Client: The target is the bacterial glycine cleavage system H protein: MSTYPDDLLYSRDHTWARVDDTVVTIGITDFAQENLGDIISVDLYTVDSAVKQGEPFGLIESSKATVELIAPVSGDIIAVNEDLFDDVGVLECDVYDAGWMIAVAIDRVDELDDLLDPDDYEEYVDQVQGRR

The starting minibinder is: SRREFFRRLERALRGDDEALREFIRENYDDARRYLGMSEGQFRRLAERVLVERDEVYLEMFRGILRNTYERYAAEERARQ

Backbone model:
């Protein structure tokens, strides 16, 4: 059974964060991908944009909805996965590696304390699915 | 010029939605160049904002433009 990768942190907005010193790579979880349905497009803020925890860093358009992508941490975007602009199919197969979206240089490491570890995120997802 | 582009951008960011659309329309080639945005992303967002007039995409584009202006403004302050 697929579980959420052990080396990542997660937000309640269904983003994952891979922390490597002061660089945090960000994408959506497979739970988010499954709930979106057929993804049509991804549009992201650009390199050198500032993002803030809890505020948007982009948009996803799907067959079901257009959804804001919410940043799990604050910082400056230092890399954007531009392959997603022309080939969103990667998100249906590999949200955690090839499906990364932005990399952020953070200067507020205390914000990482707000994120969920894999077990807490799994528990959160179970609660959301039980609500109907 | 780059300085003139950012002066026009600042004015547009203070205006309403139509002022921003007009800025994008009138400064299309310079916006694509000075924003550091990929050509495909810029074309897609501009089409959604100018042709389809999608309000959600307008707010996305506004955020990108605001962030770009703030970086320019910070660079100008550092030179002084």
């Amino acid at each position: 059974m697929s579980t959420y990768p052990d080396d990542l942190l997660y937000s309640r907005d269904h983003t994952w964060a891979r922390v490597d010193d002061t660089v945090v790579t960000i994408g959506i979880t497979d739970f988010a991908q499954e709930n979106l349905g057929d993804i049509i497009s991804v549009d992201l803020y650009t390199v050198d944009s500032a993002v803030k925890q809890g505020e948007p860093f982009g948009l996803i358009e799907s067959s079901k909805a257009t959804v804001e992508l919410i940043a799990p941490v604050s910082g400056d975007i230092i890399a954007v996965n531009e392959d997603l602009f022309d080939d969103v199919g990667v998100l249906e197969c590999d949200v955690y590696d090839a499906g990364w979206m932005i990399a952020v240089a953070i200067d507020r490491v205390d914000e990482l304390d707000d994120l969920l570890d894999p077990d807490d995120y799994e528990e959160y997802v179970d609660q959301v699915q039980g609500r109907r | 010029s780059r300085r003139e582009f950012f002066r026009r951008l600042e004015r547009a960011l203070r205006g309403d939605d139509e002022a921003l659309r007009e800025f994008i329309r009138e400064n299309y080639d310079d916006a694509r160049r000075y924003l550091g945005m990929s050509e495909g992303q810029f074309r897609r967002l501009a089409e959604r904002v100018l042709v389809e007039r999608d309000e959600v995409y307008l707010e996305m584009f506004r955020g990108i433009l605001r962030n770009t202006y703030e970086r320019y403004a910070a660079e100008e302050r550092a030179r002084q």

Consultant: All the structures and outcomes here are computed predictions, with no experimental check.

Client: Sort the binder change Leu45Val into one of three bins: stronger, weaker or unchanged binding.

Consultant: Weaker, by prediction. Leu45, in the binder's third helix, rests against the target's Asp43. With valine, the complex has no reliable placement. The shorter, branched side chain may fail to reach that strand, and it also suits a helix less well.

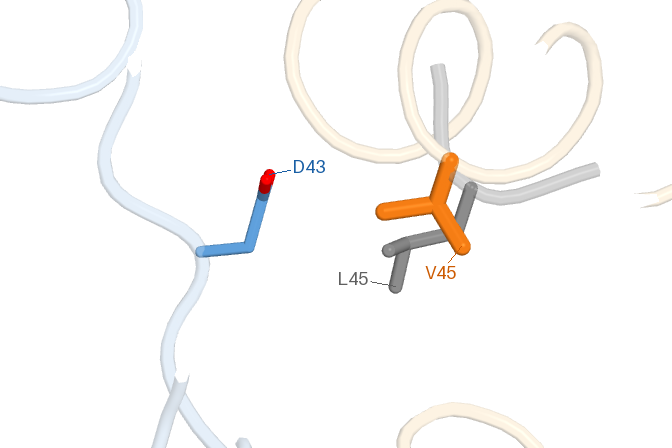
Leu45Val beside target Asp43, with the old side chain in gray, the new one in orange and target residues in blue. In every panel, a dashed line is a polar contact in that particular model; the text goes by what most predictions agree on, which may be fewer bonds.

Client: Which direction does affinity move with Met60Arg?

Consultant: Downward, in the prediction. Met60, in the binder's fourth helix, lies across the target's Asp43, Leu44, Tyr45, Gly58 and Leu59. The arginine variant finds no convincing fit, probably because burying a charge on this largely nonpolar patch is costly.

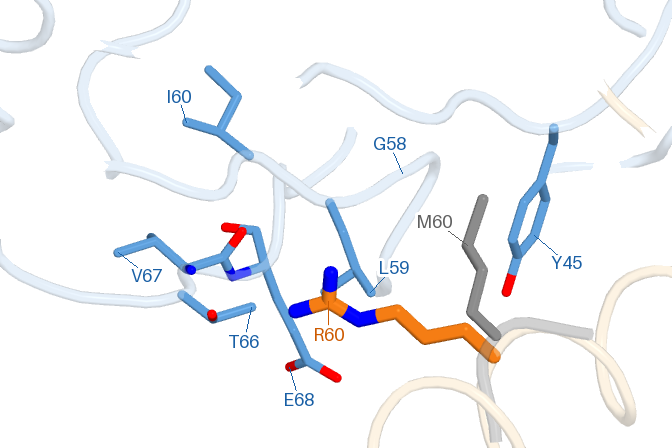
Met60Arg laid onto the parent's pose, near target Tyr45, Gly58 and Leu59.

Client: Is Val56Trp a good idea or a bad idea for binding?

Consultant: A bad idea; predicted binding drops. Val56, a turn earlier in the same helix, touches the target's Leu59. Tryptophan leaves the docking uncertain, which suggests too little room for its large ring.

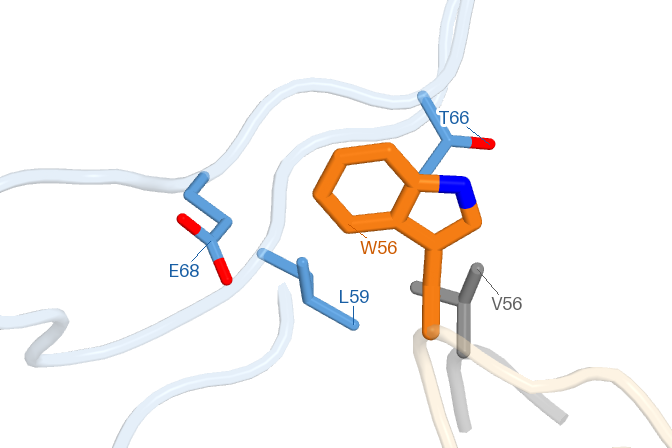
Val56Trp near target Leu59, Thr66 and Glu68.

Client: What's the binding outcome of Arg71His?

Consultant: No meaningful shift is predicted. Arg71, further along the fourth helix, lies against the target's Asp48. Histidine keeps that contact and adds a hydrogen bond to it, apparently an even trade. The parent sequence keeps arginine.

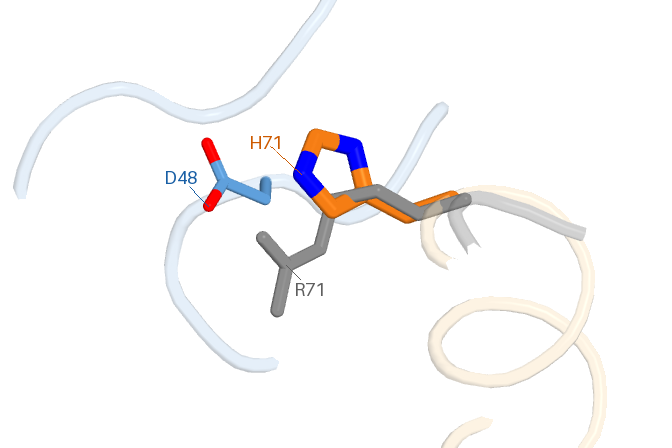
Arg71His beside target Asp48.

Client: Does the Arg2Glu variant gain or lose affinity compared with the parent sequence?

Consultant: It is expected to lose affinity. Arg2, in the binder's first helix, has no lasting contact with the target, yet glutamate makes the binding mode unclear. Contacts don't explain this, though extra negative charge might be unwelcome near such an acidic target.

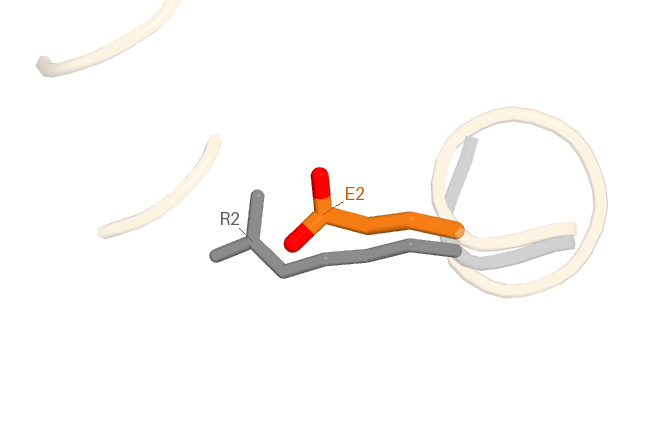
Arg2Glu laid onto the parent's pose, with no target residue close enough to draw.

Client: Where does Leu35Ala fall: stronger, weaker or unchanged?

Consultant: Essentially unchanged, as modelled. Leu35, in the binder's second helix, only grazes the target's Thr46, and so does alanine. The binder's nearby Met37 loses its contact with Thr46, at no evident cost. Leucine stays.

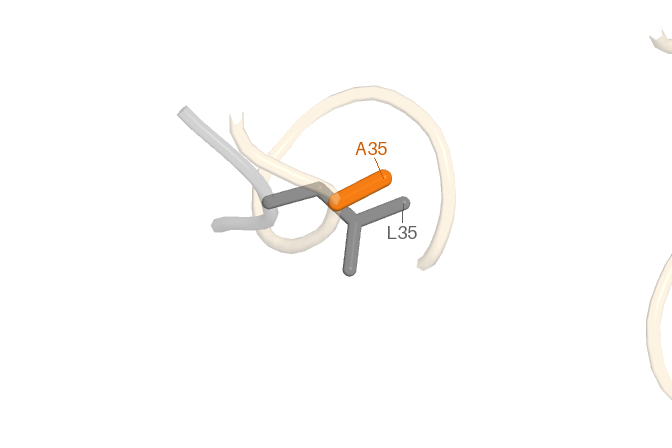
Leu35Ala, with no target residue close enough to draw.

Client: Which way does affinity go with Gln41Leu?

Consultant: Computed affinity goes down. Gln41, in the binder's third helix, hydrogen bonds to the backbone of the target's Leu44 and leans on its Phe85. With leucine, no dependable arrangement emerges. Leucine cannot make that hydrogen bond, which likely helps position the helix.

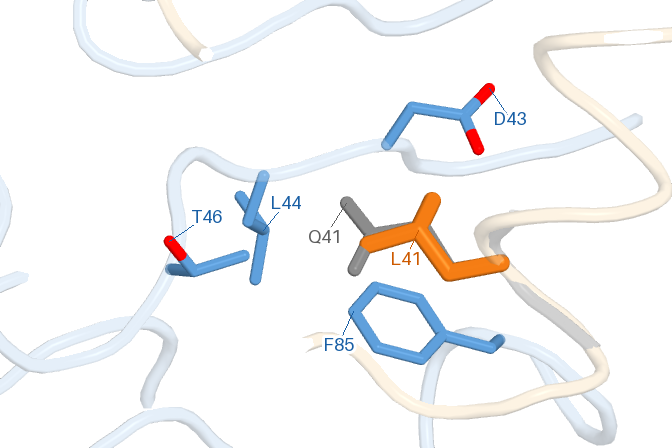
Gln41Leu laid onto the parent's pose, near target Asp43, Leu44, Thr46 and Phe85.

Client: Good idea or bad idea: Leu35Phe?

Consultant: Neither, really; predicted binding holds about steady. Leucine's light touch on the target's Thr46 seems to offer little to lose. The phenylalanine variant's position on the target is uncertain, however, so its contacts can't be read. It isn't carried forward.

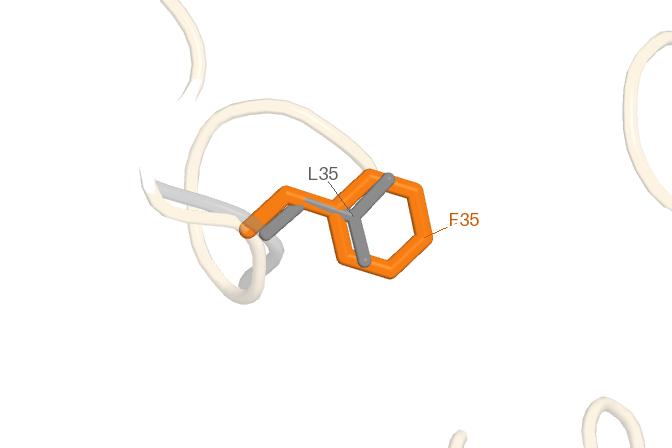
Leu35Phe, with no target residue near enough to show.

Client: What does Tyr57Leu do to binding?

Consultant: A reduction is predicted. Tyr57, in the binder's fourth helix, covers the target's Leu59 and Thr66, while the leucine variant has no clear docking. Being nonpolar seems insufficient here: the ring's reach, its hydroxyl or both may matter.

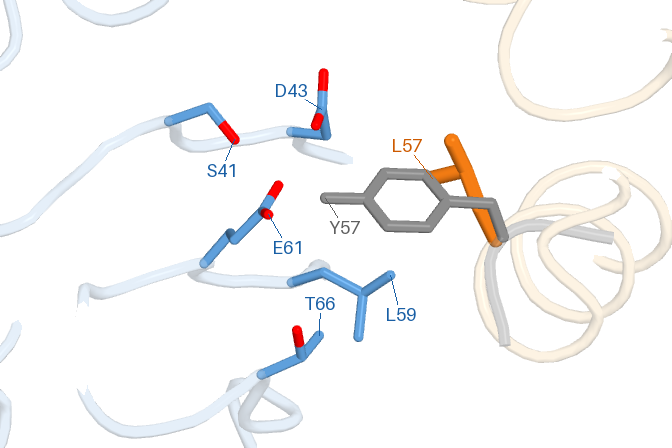
Tyr57Leu laid onto the parent's pose, near target Ser41, Leu59, Glu61 and Thr66.

Client: Explain whether Arg44Tyr gains or loses affinity.

Consultant: It loses predicted affinity. Arg44, in the binder's third helix, forms a salt bridge with the target's Asp43 and a hydrogen bond to the backbone of its Phe85. Tyrosine gives no trustworthy placement, plausibly because a neutral ring cannot replace a flexible, charged group serving both partners.

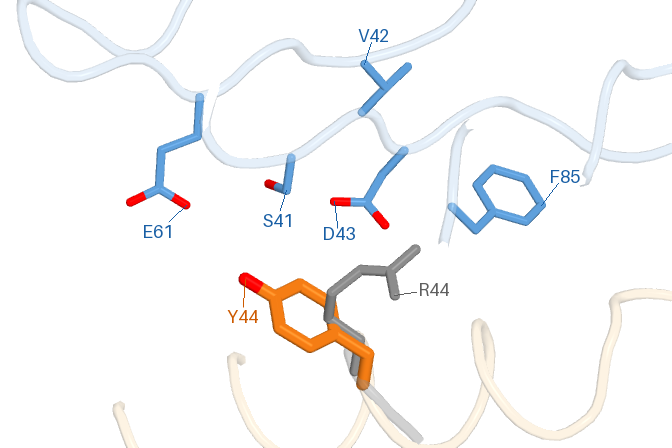
Arg44Tyr laid onto the parent's pose, near target Ser41, Val42, Asp43 and Phe85.

Client: Sort Val56Glu: stronger, weaker or unchanged?

Consultant: A weaker binder is expected. Valine's contact with the target's Leu59 gives way to an unresolved complex. Glutamate is both longer and charged, probably a poor match for a tight spot beside a leucine.

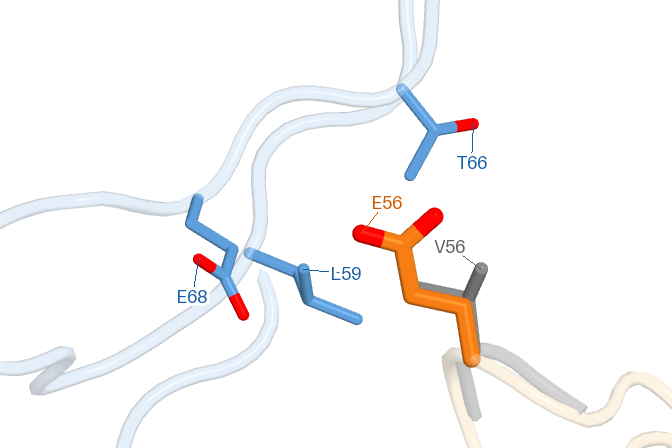
Val56Glu laid onto the parent's pose, near target Leu59, Thr66 and Glu68.

Client: Which direction does affinity move with Gly40Ile and Met60Leu together?

Consultant: Sharply upward, by prediction. Gly40, in the binder's third helix, makes no steady contact, whereas isoleucine settles against the target's Phe85 and Asp86. The binder's Ser38 now meets Phe85 too. Leu60 keeps methionine's contacts with the target's Asp43, Tyr45, Gly58 and Leu59, but gives up Leu44.

Covering the aromatic ring of Phe85 is an attractive explanation, and the less flexible leucine may also help, but neither change is tested alone. Both enter the parent sequence.

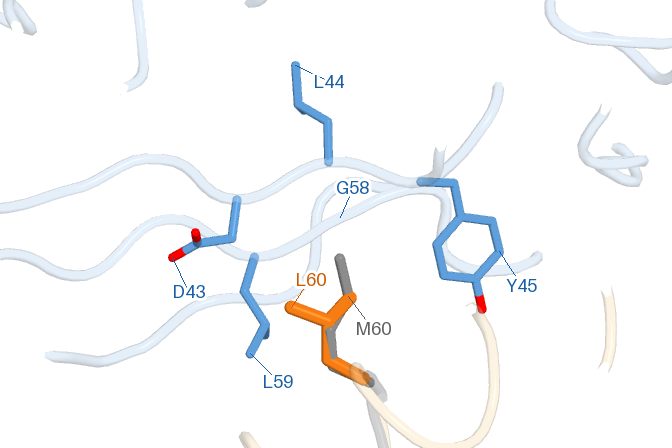
Met60Leu among target Asp43, Leu44, Tyr45, Gly58 and Leu59.

Client: Is Val56Ala a good or bad idea?

Consultant: A good idea; modelled affinity rises. Alanine touches the target's Leu59 just as valine does, so no new contact accounts for it. A smaller side chain may let the helix sit closer, consistent with the losses for tryptophan and glutamate, and alanine also favors helices. Ala56 joins the parent sequence.

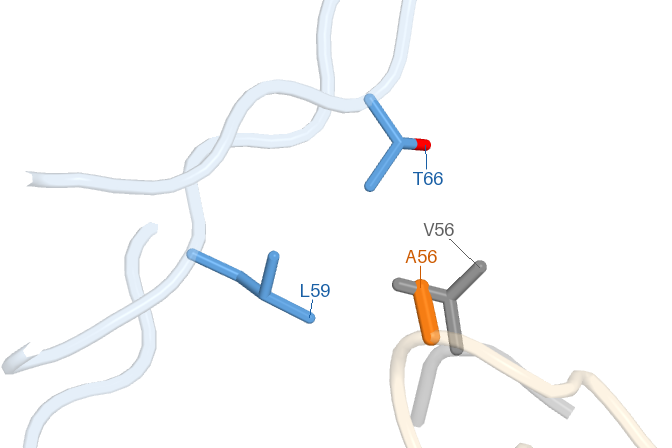
Val56Ala near target Leu59 and Thr66.

Client: What's the outcome of Ala56Leu with Leu60Asn?

Consultant: A large predicted reduction. In the parent sequence, both residues touch the target's Leu59, and Leu60 also covers its Asp43, Tyr45 and Gly58. The variant has no credible docking. Leucine may crowd position 56, and asparagine puts a polar amide on a greasy patch, but their effects can't be separated.

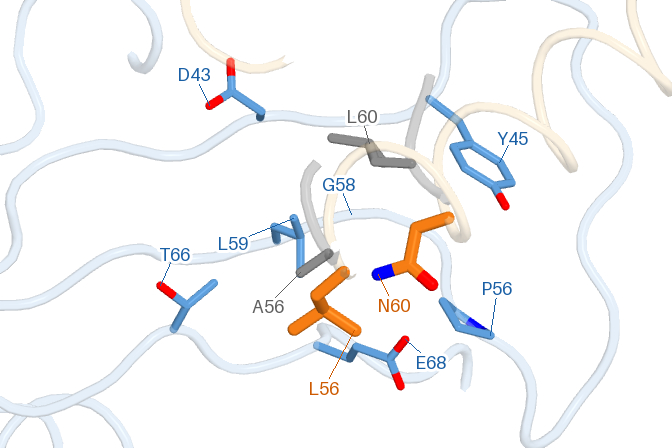
Ala56Leu and Leu60Asn laid onto the parent's pose, near target Asp43, Tyr45, Gly58 and Leu59.

Client: Does Leu35Gln gain or lose affinity against the parent sequence?

Consultant: It loses a great deal, as computed. Leu35 merely brushes the target's Thr46, so contacts don't explain why glutamine unsettles the complex. Since alanine and phenylalanine are tolerated, albeit in an earlier parent, this position may need a nonpolar residue to support the binder's own fold.

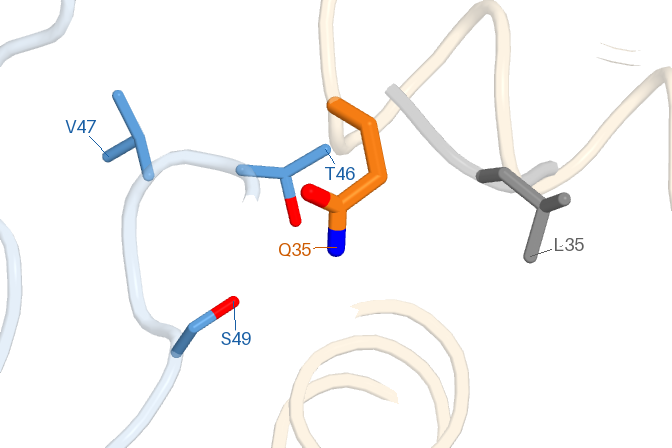
Leu35Gln laid onto the parent's pose, near target Thr46, Val47 and Ser49.

Client: Which bin does Glu52Arg go in: stronger, weaker or unchanged?

Consultant: Stronger, by prediction. Glu52, in the binder's third helix, has no steady contact, while arginine just reaches the target's Glu61. So faint a contact suggests the benefit comes from replacing a negative charge with a positive one near an acidic surface. Arg52 is kept.

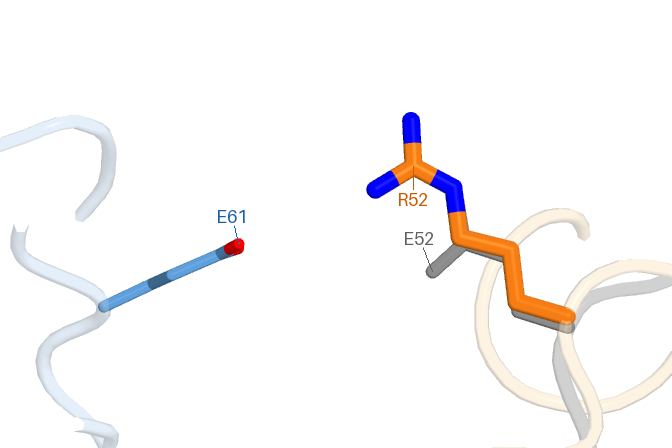
Glu52Arg beside target Glu61.

Client: Which design comes out best overall?

Consultant: The one combining Gly40Ile, Glu52Arg, Val56Ala and Met60Leu. It has a confidently modelled interface and is predicted to bind far better than the start: SRREFFRRLERALRGDDEALREFIRENYDDARRYLGMSEIQFRRLAERVLVRRDEAYLELFRGILRNTYERYAAEERARQ

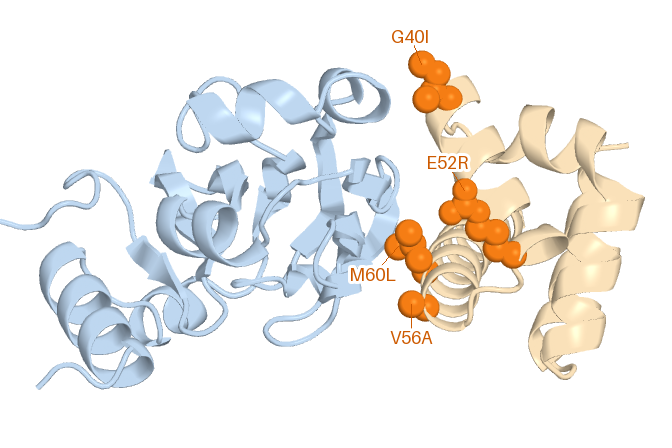
The whole final complex, with the target in pale blue, the binder in pale orange and side chains that differ from the start as orange spheres.

Client: What does this target want from a binder?

Consultant: The predictions favor nonpolar packing flanked by hydrogen bonds and positive charge. On the binder's fourth helix, that means leucine or methionine at 60 over the target's Tyr45, Gly58 and Leu59, with a small alanine at 56. The binder's Tyr57 also covers Leu59 and, in the final design, hydrogen bonds to the target's Ser41 and Glu61. The binder's Ile64 and Asn67 extend the interface to the target's Tyr45 and Ser49, though neither is varied, and position 71 accepts arginine or histidine.

On the third helix, they favor Gln41 for bonding to the target's backbone, and Arg44 and Leu45 against the target's Asp43. The binder's Arg48 and Arg52 face the target's Glu61. Ile40 covers the target's Phe85, with its benefit seen only alongside Leu60.

The predictions argue against bulk or negative charge at binder position 56, arginine at 60, shortening Leu45, and trading away the side chains of Gln41, Arg44 or Tyr57. They also disfavor glutamine at 35 and glutamate at 2, although those positions make little or no contact with the target.